The target is the ATP synthase F1 complex delta/epsilon subunit N-terminal domain-containing protein from Arcanobacterium.

Target sequence: MELQIVTRSGEVFKGAVEAVTVTAADGELGILPGHTPLLAALVPGMVKFSSAAGDEKTLRTSAGFVTVDSDTVTVVIESLEEN

Starting minibinder sequence: MNKKKKKSEEEVEDEIEELDEAMEEMDEVIDSDDAIEHFLKLFRRAQKIRKKLEKREDEDDEEEEELIRKLQMFLSRLRAALKYYRAEQVRRKQ

Computed backbone of the complex, before any changes:
């Protein structure tokens, strides 16, 4: 499963991941390999993702969107927020 | 009442047409700093319309089914526009 995180300033992450957790308008949303196509709005919150090596990373983001298509998760946001 | 129901469906159809027109205008704002905010506004409007249509009981109402399809087509266009926006941000920042 591939994750792409894009802001209006450009791409901030692209890589293989095993899981992604985002903050959707109605709660946390977990995405695993094989997830069906998805379009959802995000509120300001955390995007968490883990690599095959087991490292988990967390980014705090603005509002935006998440899409899932063909085993690719794309997060489109205005900006990254400081922690 | 059928009369009230038909009036409500005409209002929803007008709202969907306004969404489609706003989506066509996204070409002018897709490069702006506010592009994501514009997409979110359109998405929220579409979700309000979807909730109006989902409140109906199961009926054999072909006009409502067509409105649902038009709304689904709008959401498909929004998904495509977001895909294009992502590609443009990656390309322009090279």
């Amino acid at each position: 499963m591939e994750l792409q995180i894009v802001t209006r300033s450009g791409e901030v992450f692209k890589g293989a991941v095993e899981a992604v957790t985002v903050t959707a308008a109605d709660g946390e949303l977990g995405i695993l390999p094989g997830h069906t196509p998805l379009l959802a709005a995000l509120v300001p919150g955390m995007v968490k993702f883990s690599s095959a090596a087991g490292d988990e990373k967390t980014l705090r983001t603005s509002a935006g969107f998440v899409t899932v298509d063909s085993d690719t998760v794309t997060v489109v946001i205005e900006s990254l927020e400081e922690n | 009442m059928n009369k009230k129901k038909k009036k409500s469906e005409e209002e929803v159809e007008d709202e969907i047409e306004e969404l489609d027109e706003a989506m066509e205008e996204m070409d002018e704002v897709i490069d702006s700093d506010d592009a994501i905010e514009h997409f979110l506004k359109l998405f929220r409007r579409a979700q309000k319309i979807r909730k109006k249509l989902e409140k109906r009981e199961d009926e054999d109402d072909e006009e409502e089914e067509e409105l649902i399809r038009k709304l689904q087509m709008f959401l498909s266009r929004l998904r495509a526009a977001l895909k294009y926006y992502r590609a443009e941000q990656v390309r322009r920042k090279q």

All structures and binding effects described here are computed predictions, not experimental measurements.

I36L is expected to make little difference relative to the starting design, which remains the parent sequence, the best so far and the basis for further mutation. In binder helix 2, Ile36 rests against target Val76 and Glu78. Leucine keeps both contacts and also reaches Phe65 and Ile77, but the wider coverage brings no evident benefit.

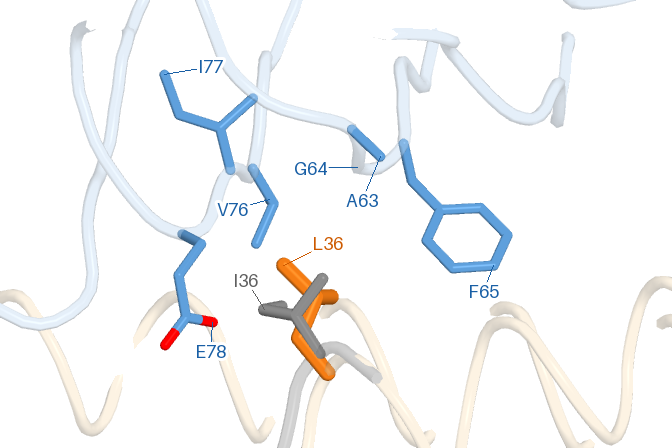
I36L near target Phe65, Val76, Ile77 and Glu78, with the old side chain gray, the new one orange and target residues blue. Each close-up shows one of several predicted models, with close polar atoms joined by dashes; the description keeps to bonds found in a majority of the models.

I36N+R79K+K93F is expected to hurt greatly, and the binder can no longer be placed reliably. Position 36 turns polar, while helix 3 loses Arg79, which hydrogen-bonds to the backbone of target Leu38 and Val68, and Lys93, which lies against target Ser9 and Gly10. Their separate effects are unresolved.

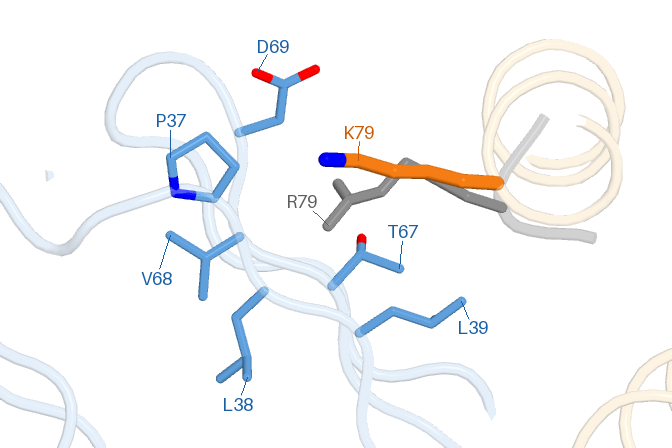
R79K beside target Leu38, Leu39 and Val68.

With I36L+L40W+L82P+Y85M, the design is far less likely to bind, by the model, and its orientation is uncertain. In the parent sequence, Leu40 covers target Ala63, Gly64 and Phe65, while binder Leu82 and Tyr85 meet target Phe65 and Val76, respectively. Tryptophan may crowd this surface, and proline probably distorts helix 3.

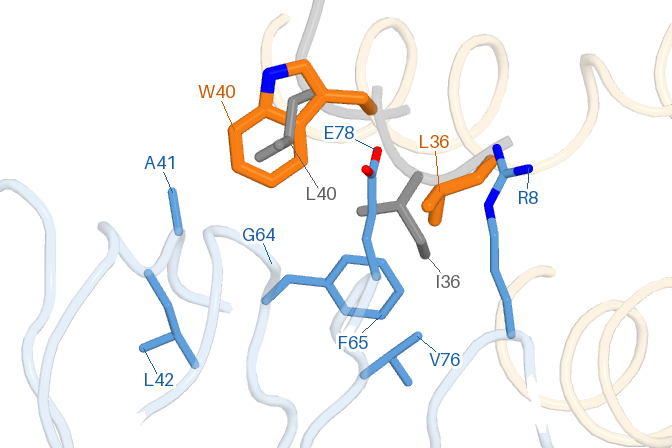
L40W and I36L near target Gly64, Phe65 and Val76.

D33R+F43E+K93R is expected to hurt severely and yields no dependable complex. Binder Phe43 normally sits on target Leu39, Ala41 and Phe65, a nonpolar patch where burying glutamate would be costly. Replacing the binder's loop residue Asp33 with arginine could also repel target Arg8.

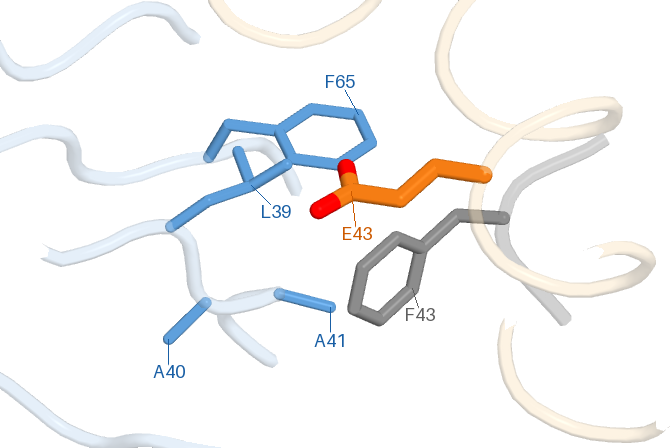
F43E overlaid on the parent sequence's pose, with target Leu39, Ala40, Ala41 and Phe65.

F39V makes binding far less likely, by the model. Phe39 in binder helix 2 contacts target Phe65, and this mutation alone leaves the binding arrangement undefined. Valine is shorter, lacks a ring and is less suited to helices, so it may weaken both the aromatic contact and the helix presenting it.

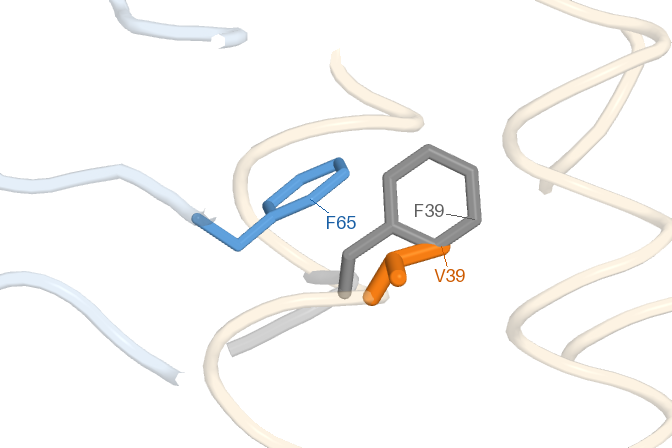
F39V beside target Phe65.

The variant F43L+Y85R+K93R is expected to hurt substantially, with no trustworthy placement on the target. It removes aromatic rings from both contacting helices: binder Phe43 over target Leu39, Ala41 and Phe65, and binder Tyr85 over target Val76. Poorer hydrophobic packing is a plausible cause, although no mutation is isolated.

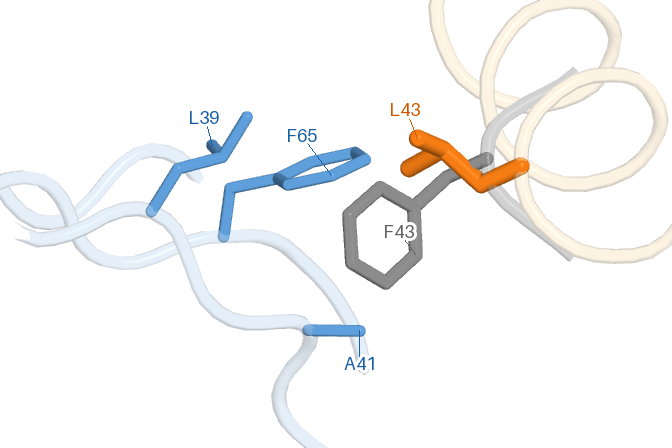
F43L overlaid on the parent sequence's pose, with target Leu39, Ala41 and Phe65.

I36L+K55E+K93N is expected to help and becomes the parent sequence. Binder Leu36 contacts target Gly64, Phe65, Val76 and Ile77, while position 55 has no consistent contact before or after. Binder Asn93 stays against target Ser9 and Gly10, and adds a hydrogen bond to the backbone of Arg8. Binder Glu37 also no longer sits near the like charge of target Glu78. Because I36L alone relieves that clash of charges without benefit, the new hydrogen bond is an attractive explanation, but an indirect effect of K55E remains possible.

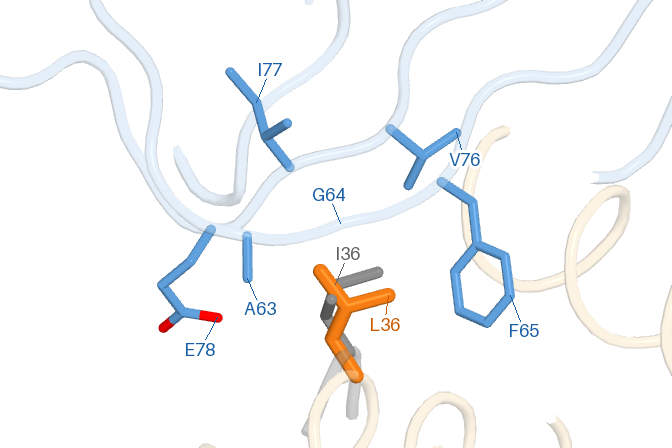
I36L near target Gly64, Phe65, Val76 and Ile77.

By the model, S32E+D33H+F43L+L82Y is much less likely to bind than this new parent sequence, and no reliable complex emerges. Binder Ser32 has no regular partner, but Asp33 forms a salt bridge with target Arg8 that histidine cannot replace. The other mutations reshape two binder side chains around target Phe65, shrinking one and enlarging the other, which may spoil the fit.

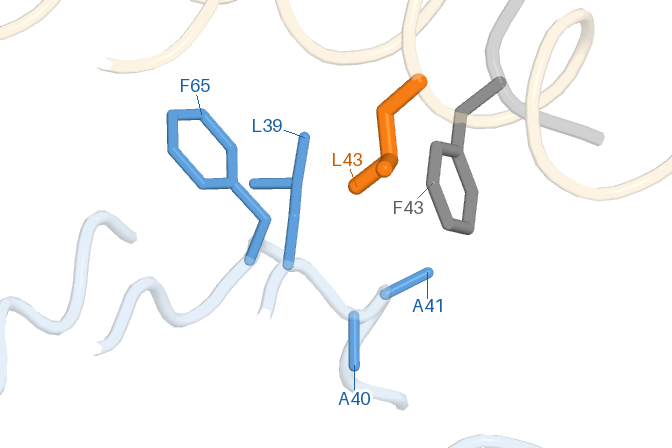
F43L beside target Leu39, Ala40, Ala41 and Phe65.

R86V makes the design more likely to bind, by the model, and is carried forward. Valine in helix 3 touches the same target strand residues as arginine does: Val6, Thr74 and Val76. Nearby, binder Leu82, Gln89 and Val90 gain contacts with target Val76, Val6 and Glu11, respectively. A compact, uncharged side chain may let the helix settle better on this largely nonpolar surface.

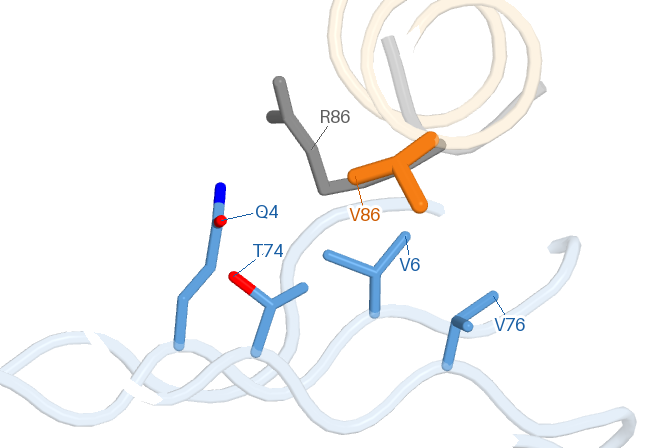
R86V with target Gln4, Val6, Thr74 and Val76.

Q89V is expected neither to help nor to hurt, and is not retained. Like glutamine, valine contacts target Val6. It adds target Arg8, but binder Val90 loses contact with target Glu11, so the changes may offset each other.

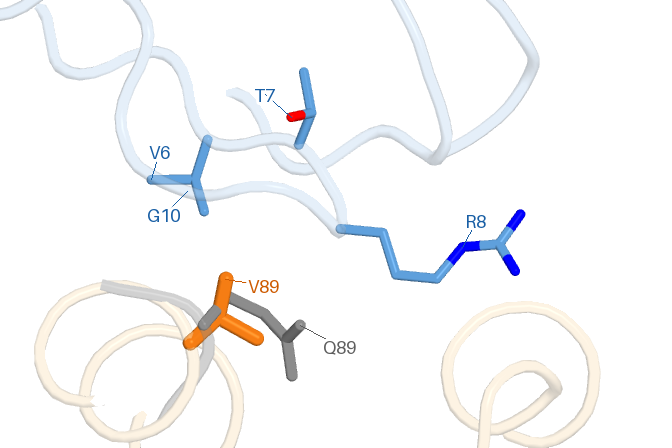
Q89V near target Val6, Thr7, Arg8 and Gly10.

L75R leaves the design about as likely to bind, by the model, so the parent sequence stands. Leu75 in binder helix 3 only grazes target Leu39, whereas arginine lies against it and hydrogen-bonds to its backbone. These added contacts do not explain the unchanged outcome.

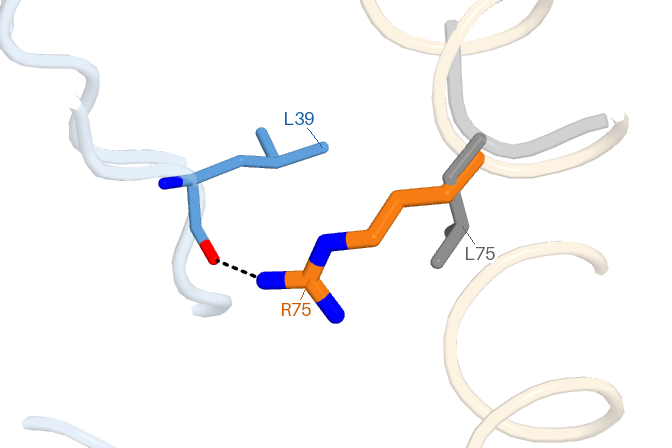
L75R beside target Leu39.

The combination L75R+L78M+R79K+V90L is expected to help, and all four mutations enter the parent sequence. Binder Arg75 and Met78 engage target Leu39, which the leucines they replace only skim, and the flexible methionine also reaches target Phe65. Binder Lys79 rests on target Leu39 without arginine's backbone hydrogen bonds, and binder Leu90 keeps target Glu11 but not Val6. Other losses include the salt bridge from binder Asp33 to target Arg8. Better coverage of Leu39 and Phe65 may outweigh these losses, though no single mutation can be credited.

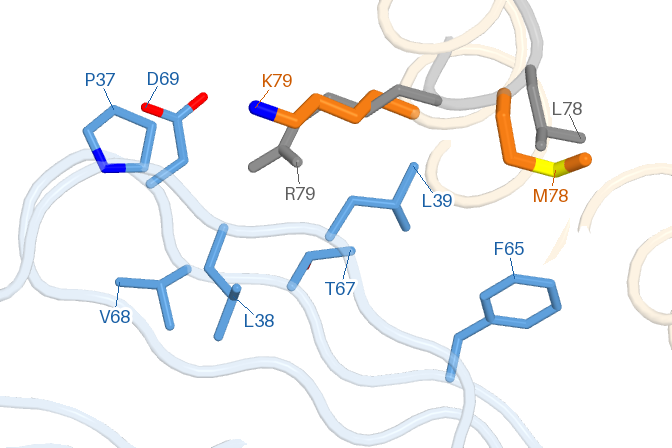
R79K and L78M near target Leu38, Leu39, Phe65 and Val68.

A87K is expected to be neutral and is not kept. Neither side chain at this helix 3 position contacts the target consistently, which fits the lack of effect.

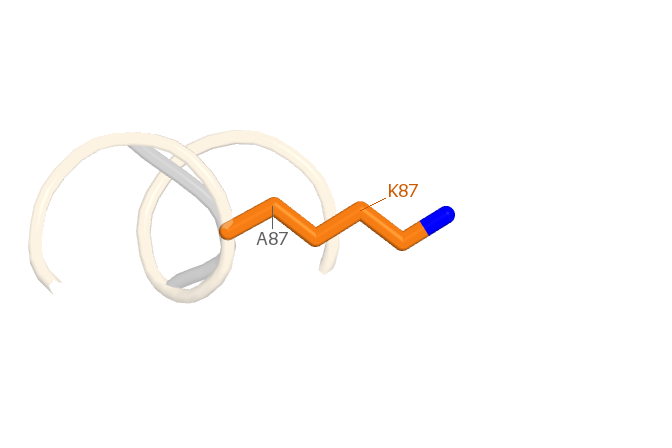
A87K, with no target residue close enough to be drawn.

L40I+K51R+K79E+L90N is far less likely to bind, by the model. Binder Ile40 preserves leucine's contacts, but position 51 loses its salt bridge to target Asp26 despite staying positive. Binder Glu79 and Asn90 scarcely reach target Leu39 and Glu11, respectively, and binder Asn93 loses its backbone hydrogen bond to target Arg8. The decline may reflect these accumulated losses around the central patch.

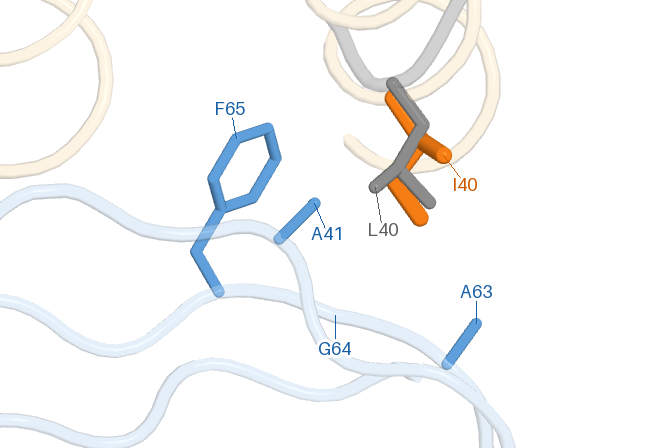
L40I with target Ala41, Ala63, Gly64 and Phe65.

L36I+F43L+R75L is expected to hurt greatly. Binder positions 36 and 43 keep the same partners, while Leu75 makes only glancing contact with target Leu39. Binder Met78 and Val86 also lose target Phe65 and Val76, respectively. The contacts only partly explain so large a decline, though leucine may fill the space at position 43 less completely than phenylalanine.

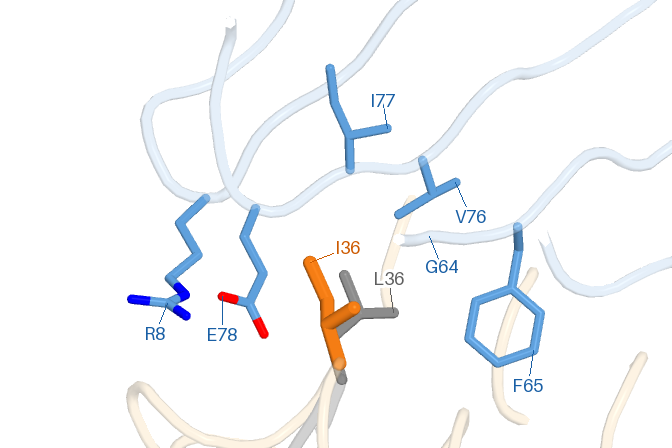
L36I near target Phe65, Val76, Ile77 and Glu78.

With K79E+L82Y+V86M+L90A, binding is much less likely, by the model, and the binder's position is unresolved. Larger side chains at 82 and 86 may crowd target Phe65 and Val76. Meanwhile, the shorter binder Glu79 and Ala90 may give up contact with target Leu39 and Glu11.

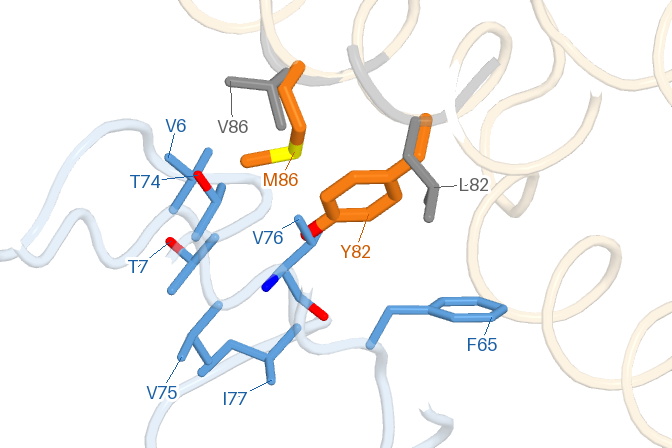
L82Y and V86M overlaid on the parent sequence's pose, with target Val6, Phe65, Thr74 and Val76.

The best design overall carries I36L+K55E+L75R+L78M+R79K+R86V+V90L+K93N. By the model, it is far more likely to bind than the starting design, and its interface is predicted with confidence.

Final sequence: MNKKKKKSEEEVEDEIEELDEAMEEMDEVIDSDDALEHFLKLFRRAQKIRKKLEEREDEDDEEEEELIRKLQMFRSRMKAALKYYVAEQLRRNQ

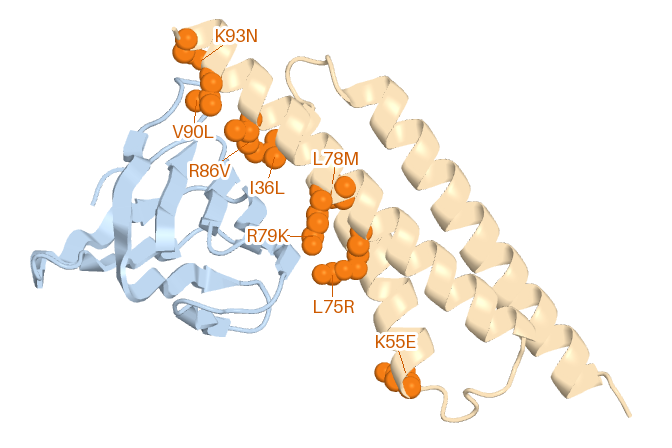
The final complex, with the target pale blue, the binder pale orange and side chains that differ from the start as orange spheres.

The predictions favor a binder that covers target Leu39, Phe65 and Val76 with closely fitting hydrophobic side chains. Binder helix 2 supplies Leu36, Phe39, Leu40 and Phe43, and helix 3 supplies Met78, Leu82, Tyr85 and Val86. The clearest evidence, from single mutations, supports phenylalanine over valine at 39 and valine over arginine at 86.

Around this core, the favored design lays the long side chains of Arg75 and Lys79 on target Leu39, and Gln89 and Leu90 on target Val6 and Glu11. Binder Lys51 and Lys83 pair with target Asp26 and Asp69, while binder Asp33 and Asn93 hydrogen-bond with target Arg8.

The predictions disfavor variants that replace binder Phe43, put proline or tyrosine at 82, or place glutamate at 79, although each of these changes occurs only alongside others. Extra contacts alone, as with I36L or L75R, are not enough to improve predicted binding.